Editing a nanobody against the phosphocarrier protein HPr

The target is HPr: MSEANGQPLVRELPILNKKGLHARASAKFVQTVENFPDAEVKVTRNGETVHGSSIMGLMMLSAGIGSSITVETSGAQAAEAMAAIEALLADRFHEEE

The starting nanobody is: QVQLQESGGGLVQAGGSLRLSCAASGTTVSRNEMGWYRQAPGKEREFVATINKSGYTYYADSVKGRFTISRDNAKNTVYLQMNSLKPEDTAVYYCAVLVIEYGSGSGDTIYWGQGTQVTVSS

In silico complex, binder last:
């Protein structure tokens, strides 16, 4: 199947892990994003937009369980990055809670 | 004890430049995510720039192309070069380091500097 030509994707994704975007979860988010060097990732909550490659930026969104974040991916690997981010969040950042 | 000391702030006219420095002790700048944040009066602290331990740098859209974060590992110091300054860049600028610990009981810790004032006049 042909890849998209770097068309931006925007998704609102729920936070399902107990601690939300705390340091360890944010670090896993960043590690996931770094697997896709041809994708740019931005994350927005409550009108604040941060880059998806900044652990401290993600933490400052203060996204707890039950909240959501808006993720935008762009570039040649936008679809792959989005799919990986969706999987990570759905799996509660690989946390037991 | 982790300590961060900012310097280099001041009053500058719009279009001018400043270089902020953040000298760290009690932690190693090359082994942790380091960042710059700012807080204008009456507003919440906002992200400006980070450099992660892998060397990737990230910027708020409002400063992209004008500000550059860098580090000097030998001096254990992080810098923020600020060019083409605008009045809306006026704020107290804070250096920060994120220390993530694995193990029992310890969580993440963000250490903040005391801040340095940047004032950009028209």
């Amino acid at each position: 199947m042909s890849e998209a030509n770097g068309q931006p994707l925007v998704r609102e994704l729920p936070i399902l892990n107990k601690k939300g975007l705390h340091a360890r979860a944010s670090a896993k988010f960043v590690q996931t994003v770094e697997n896709f060097p041809d994708a740019e990732v931005k994350v927005t909550r409550n009108g604040e937009t941060v880059h998806g490659s900044s652990i401290m930026g993600l933490m400052m969104l203060s996204a707890g369980i039950g909240s959501s974040i808006t993720v935008e991916t762009s570039g040649a690997q936008a679809a792959e990055a989005m799919a990986a981010i969706e999987a990570l969040l759905a799996d509660r950042f690989h946390e037991e809670e | 004890q982790v300590q961060l000391q900012e310097s280099g702030g001041g009053l500058v006219q719009a279009g001018g430049s400043l270089r902020l420095s953040c000298a760290a002790s009690g932690t190693t700048v090359s082994r942790n995510e380091m960042g710059w944040y700012r807080q204008a009066p009456g507003k919440e602290r906002e992200f400006v720039a980070t450099i992660n331990k892998s060397g990737y740098t990230y910027y708020a859209d409002s400063v992209k192309g004008r500000f550059t974060i860098s580090r000097d590992n030998a001096k254990n110091t992080v810098y923020l070069q600020m060019n083409s300054l605008k009045p809306e860049d006026t704020a107290v600028y804070y250096c920060a380091v994120l220390v993530i610990e694995y193990g029992s009981g310890s969580g993440d810790t963000i250490y903040w500097g005391q801040g340095t004032q940047v004032t950009v006049s028209s």

Residues are numbered sequentially along each chain, with no antibody numbering scheme. The structures are computed, and every verdict on binding is a prediction drawn from a modelled interface, with nothing measured.

The site on HPr includes a nonpolar helical patch of Ile55, Met56, Met59 and Met60, with loop residues Ser53 and Ser54 and the strand residue His51 beside it. Another helix presents Ala23, Arg24, Ala27 and Glu34. At the start, the binder's CDR1 meets Ser54 through Met56, CDR2 lies by His51 and Ser53, and CDR3 reaches from the nonpolar patch to Arg24. Each variant is built on, and compared with, the best design so far, called the parent sequence.

What does Asn52Asp, in CDR2, do to binding? Nothing notable: predicted binding holds steady. The asparagine only grazes the target's Ser53, and the aspartate grazes Ser53 and Ser54. Small packing shifts occur elsewhere, but the new charge finds no partner, which may be why it matters little. The parent sequence stays.

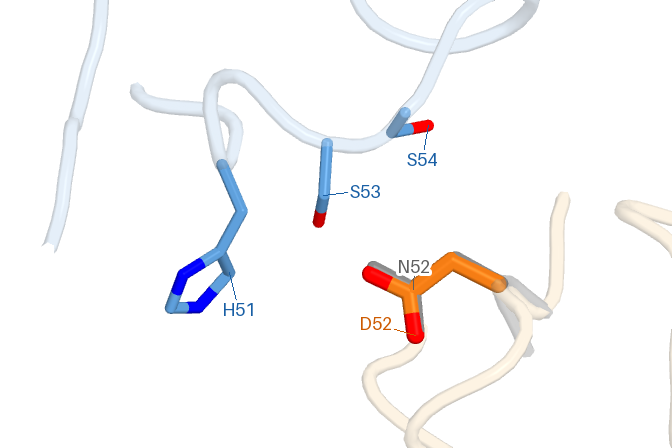
Asn52Asp near the target's His51, Ser53 and Ser54, with the old binder laid onto the new pose, the old side chain gray, the new one orange and target residues blue. Here and below, any dashes link polar atoms that lie close in one sampled model; the text counts only contacts that most of the models share.

Is Tyr56Arg/Tyr58Asn, also in CDR2, tolerated without loss of affinity? Yes, and predicted affinity even improves greatly. Tyr56 has no steady contact, whereas arginine forms a salt bridge with the target's Glu34, hydrogen bonds to its Ala39 backbone and rests against its Ser53. Asn58 keeps the tyrosine's contact with His51 and replaces packing on Ser53 with a hydrogen bond. Elsewhere, the binder's Asp108 pairs with the target's Arg24. Polar groups seem to suit this polar edge, though neither edit can be credited alone. Both enter the parent sequence.

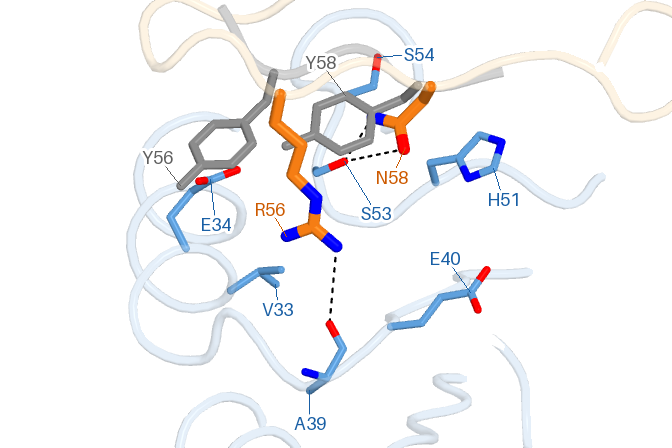
Tyr56Arg/Tyr58Asn, with target residues including Glu34, Ala39, His51 and Ser53.

Does Ile100Val, in CDR3, make a worse binder than the parent sequence? Yes, it is predicted to be far worse. Ile100 only brushes the target's Ala23, Arg24, Ala27 and Ile55, yet with one methyl group removed the complex cannot be placed with confidence. Such light contacts do not explain so large a drop. The edit is discarded.

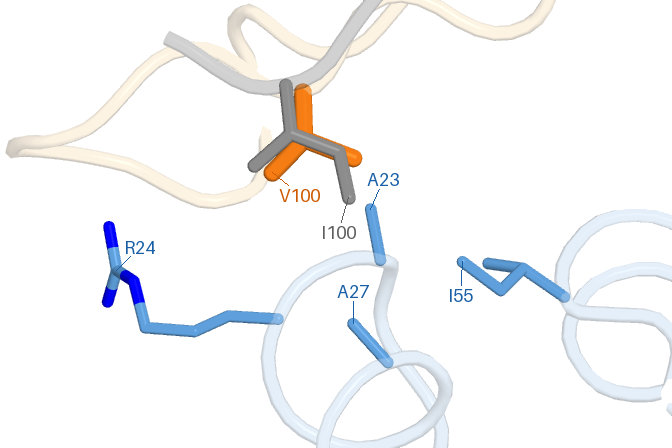
Ile100Val beside the target's Ala23, Arg24, Ala27 and Ile55.

Would Tyr59Arg, in CDR2, count as affinity maturation? No, it erodes predicted affinity. Both residues hydrogen bond to the target's His51 through their own backbone, so the contacts leave the loss unexplained. Tyrosine stays.

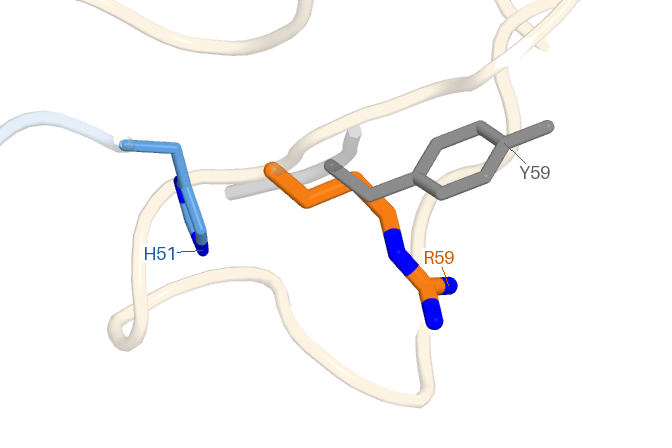
Tyr59Arg with the target's His51.

Would Ala96Trp/Ile100Trp, in CDR3, help or hurt the interaction? The prediction is that it hurts badly. Ala96 sits against the target's Met56 and Ile100 skims the helix bearing Ala23, while the variant has no reliable pose. Two large rings may overcrowd the interface, but either edit could be responsible. Neither is kept.

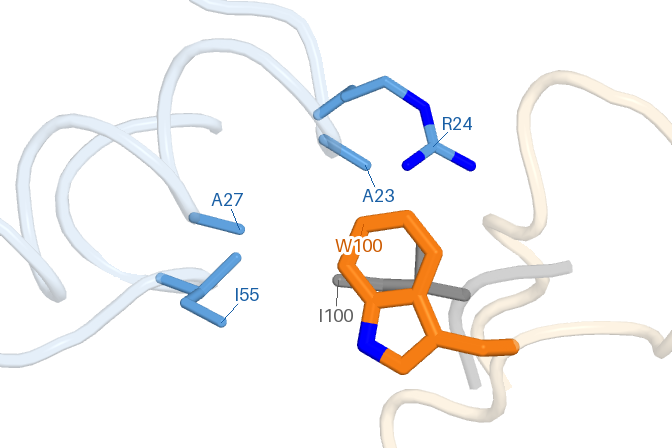
Ile100Trp, one of the two edits, by the target's Ala23, Arg24, Ala27 and Ile55.

Should we worry that Glu33Asp, in CDR1, might wreck binding? Yes, binding is predicted to worsen sharply. Glu33 hydrogen bonds to the target's Ser54 and to the backbone of Ile55 and Met56, and packs against all three. With aspartate, no trustworthy pose emerges. Backbone NH groups at the start of a helix welcome a carboxylate, and an acid one carbon shorter probably cannot reach them. Glutamate remains.

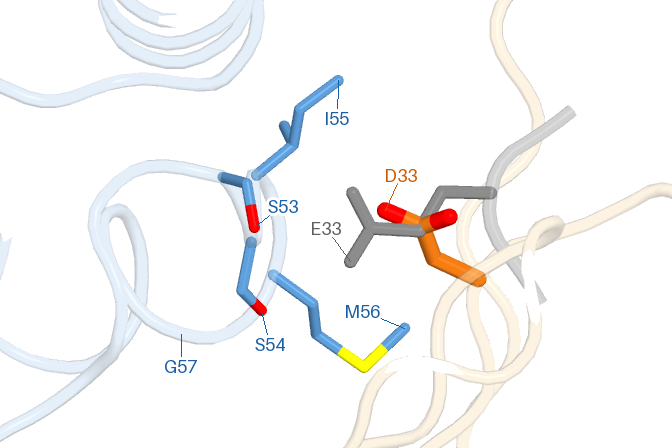
Glu33Asp and the target's stretch from Ser53 to Gly57.

What does Leu98Val, in CDR3, do to binding? It strengthens predicted binding. Leucine lies against the target's Ile55, Met56 and Met59, and valine retains the first two. Meanwhile the binder's Asn52 gains a hydrogen bond to the target's Ser53 backbone. Perhaps a smaller nonpolar side chain lets the surfaces settle together better. Val98 is carried forward.

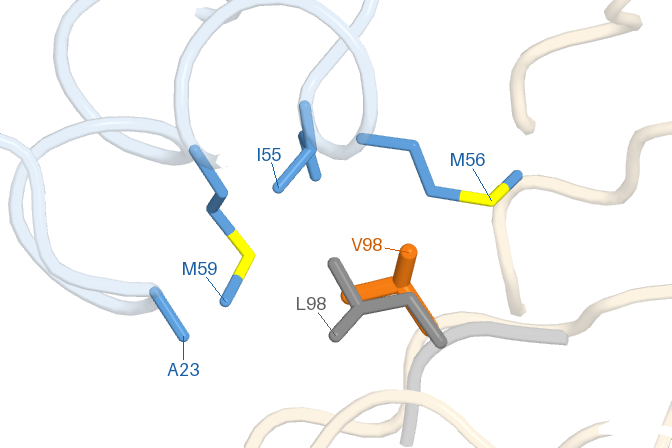
Leu98Val among the target's Ala23, Ile55, Met56 and Met59.

Can the binder take Glu33Leu without losing affinity? No, the predicted loss is large. Leucine might seem a fair match for the target's Ile55 and Met56, but its side chain can make none of glutamate's hydrogen bonds, and the binding pose becomes uncertain. Those bonds likely matter more than nonpolar packing here. The parent sequence is unchanged.

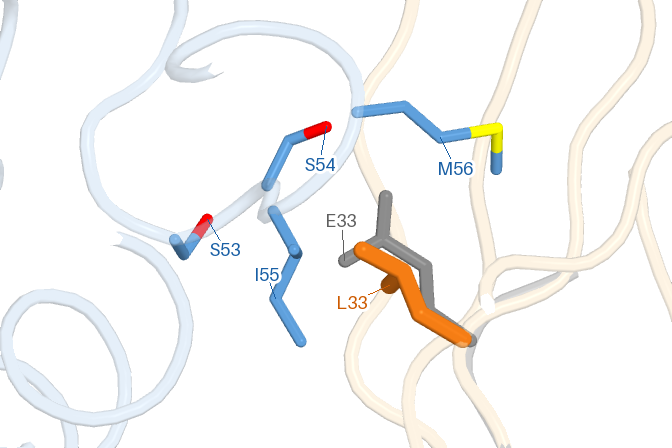
Glu33Leu, laid onto the earlier design's pose, near the target's Ser53, Ser54, Ile55 and Met56.

Is the binder worse after Thr50Ile/Arg56Ala, both in CDR2? Yes, it is predicted to bind less well. Thr50 hardly reaches the target's Ser54 and Met56, and isoleucine packs against that serine. Ala56, however, gives up arginine's salt bridge with Glu34 and its contact with Ser53. That loss is a plausible cause, although isoleucine could also contribute. Both edits are dropped.

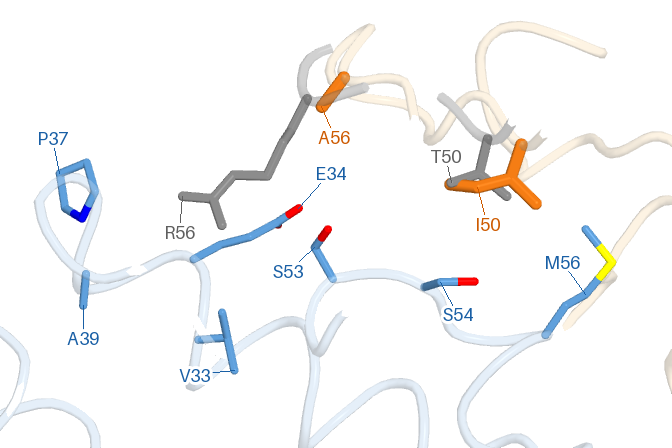
Thr50Ile/Arg56Ala, with target residues including Glu34, Ser53, Ser54 and Met56.

Would Glu33Ile mature affinity? No, predicted affinity falls steeply, and again the pose is unresolved. Like leucine, isoleucine has no polar tip for the target's Ser54 or the backbone of Ile55 and Met56. Together with aspartate, these variants suggest that both reach and hydrogen bonding are needed. Glu33 is retained.

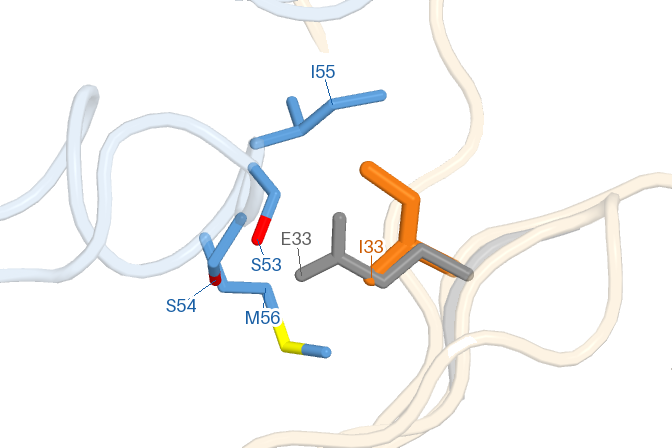
Glu33Ile, laid onto the earlier design's pose, beside the target's Ser53 through Met56.

Does Tyr102Leu, in CDR3, help or hurt? Neither, really, as modelled. The tyrosine leans on the target's Arg24, while leucine makes only glancing contact. An aromatic ring can pair well with arginine, but this one apparently adds little. The edit is not adopted.

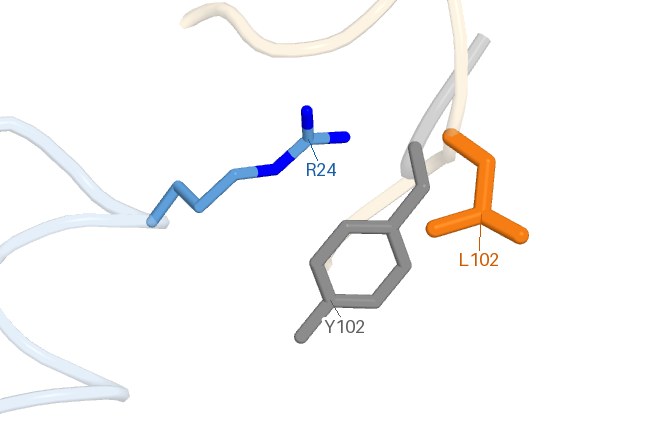
Tyr102Leu next to the target's Arg24.

Is there reason to fear Asn52Gly, in CDR2? No, it is expected to enhance binding. In this parent sequence, Asn52 hydrogen bonds to the target's Glu34 and Ser53 backbone, whereas glycine makes no lasting contact. The contacts therefore do not account for the gain, though glycine may allow a more comfortable loop shape. Gly52 joins the parent sequence.

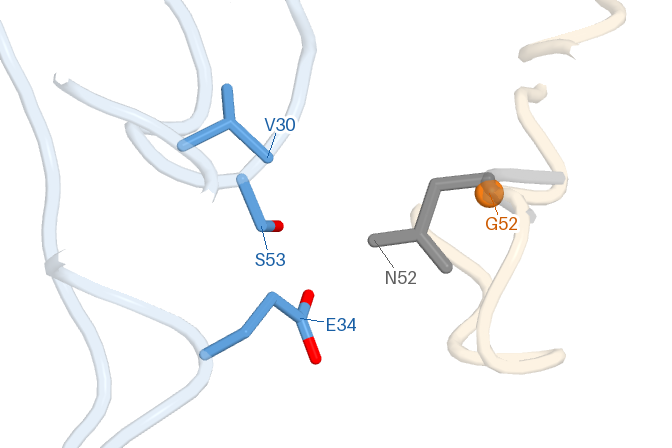
Asn52Gly with the target's Val30, Glu34 and Ser53.

What does Thr109Gly do to binding, further along CDR3? It strengthens it, by prediction. Threonine presses on the target's Ala23 and Met59, which glycine scarcely meets. The binder's Val98 now reaches Met59 and its Asp108 regains the salt bridge with Arg24, while its Arg56 loses the bond to Ala39 and its Ile100 leaves Ala27. Removing the side chain may let CDR3 seat itself better. This edit is kept.

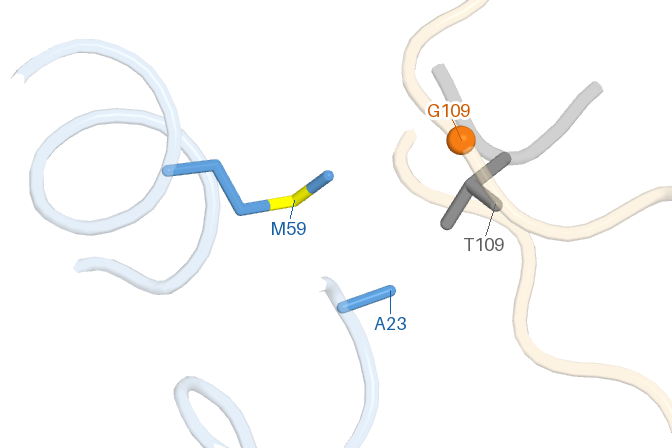
Thr109Gly by the target's Ala23 and Met59.

Is Ile100Val tolerated in the present parent sequence? Yes, with predicted affinity about unchanged. Isoleucine packs against the target's Ala23 and Arg24, and valine adds Ala27, while the binder's Val98 loses Met59. The same edit fared very badly before Leu98Val, Asn52Gly and Thr109Gly came in, so its effect appears to depend on the surrounding sequence, or the earlier uncertain pose overstated the harm. Isoleucine stays.

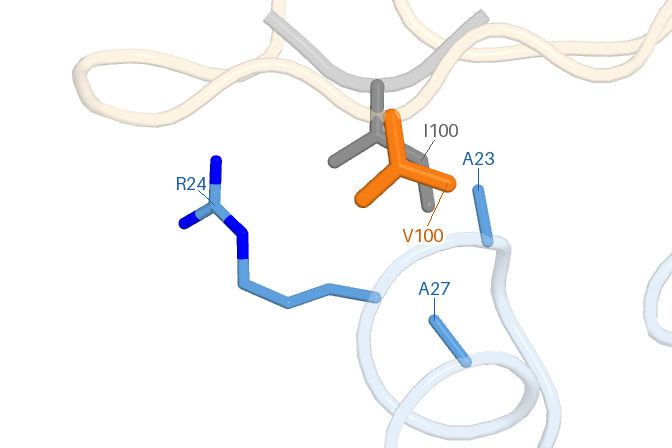
Ile100Val with the target's Ala23, Arg24 and Ala27.

Does Thr57Ala/Gly105Pro leave the binder worse off? No, it is predicted to bind about the same. Position 57, in CDR2, has no steady contact with either side chain. In CDR3, proline packs against the target's Arg24, which Gly105 only brushed, but the binder's Gly103 loses its backbone hydrogen bond to that arginine. The gain and loss may cancel. Neither edit goes forward.

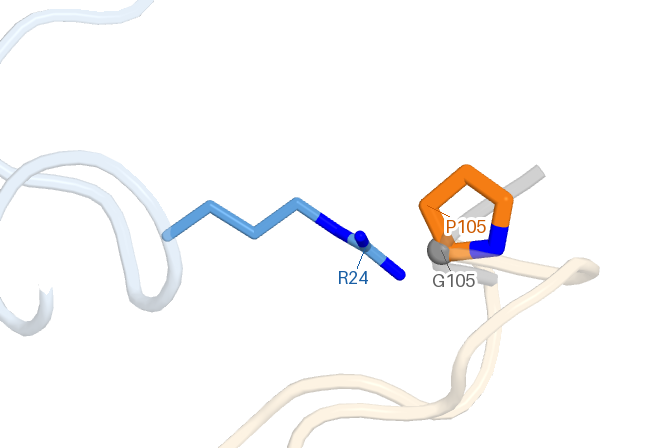
Gly105Pro, one of the two edits, beside the target's Arg24.

Would Thr28Gly, in CDR1, be an affinity-maturing change? No, predicted affinity stays flat. Neither residue makes a steady contact with HPr, so there is presumably little to gain or lose. The parent sequence stands.

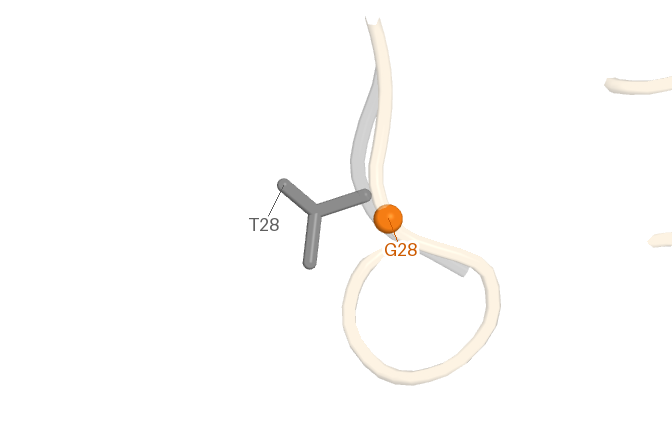
Thr28Gly, with no target residue close enough to be drawn.

The best design carries Asn52Gly/Tyr56Arg/Tyr58Asn/Leu98Val/Thr109Gly. It has a confidently modelled interface and is predicted to bind far better than the starting nanobody.

Its sequence is: QVQLQESGGGLVQAGGSLRLSCAASGTTVSRNEMGWYRQAPGKEREFVATIGKSGRTNYADSVKGRFTISRDNAKNTVYLQMNSLKPEDTAVYYCAVVVIEYGSGSGDGIYWGQGTQVTVSS

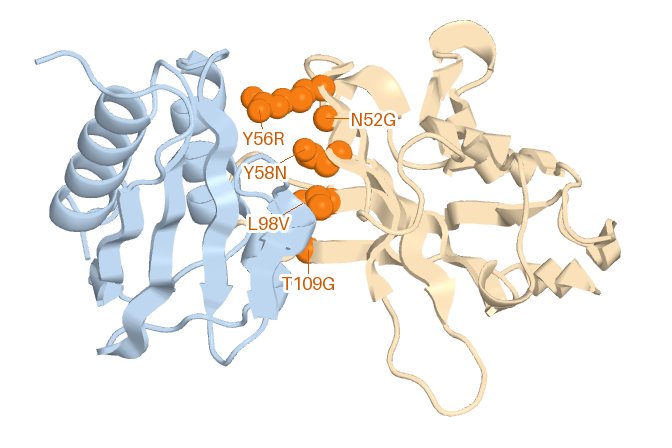
The whole final complex, with the target pale blue, the binder pale orange and the side chains that differ from the start as orange spheres.

What, then, does HPr want from a binder? Most clearly, the predictions favor glutamate at binder position 33, long enough to hydrogen bond with the target's Ser54 and the backbone of Ile55 and Met56. They favor a nonpolar cover for Ile55, Met56, Met59 and Met60, supplied by the binder's Tyr37, Ala96, Val98 and Ile110, with valine preferred to leucine at 98.

Along the target's His51 and Ser53, they favor the polar pair Arg56 and Asn58. In the final model Arg56 only packs against Ser53, and the binder's own Ser54 bonds to the target's Glu34, so the earlier salt bridge may be dispensable. The target's Arg24 is met by the binder's Asp108 and the backbone of Glu101 and Gly103, with a medium-sized nonpolar residue at 100 alongside.

The predictions also favor glycine at binder positions 52 and 109, even at the cost of direct contacts. They argue against a shorter or nonpolar residue at 33, arginine at 59, tryptophans at 96 and 100 together, and isoleucine at 50 combined with alanine at 56.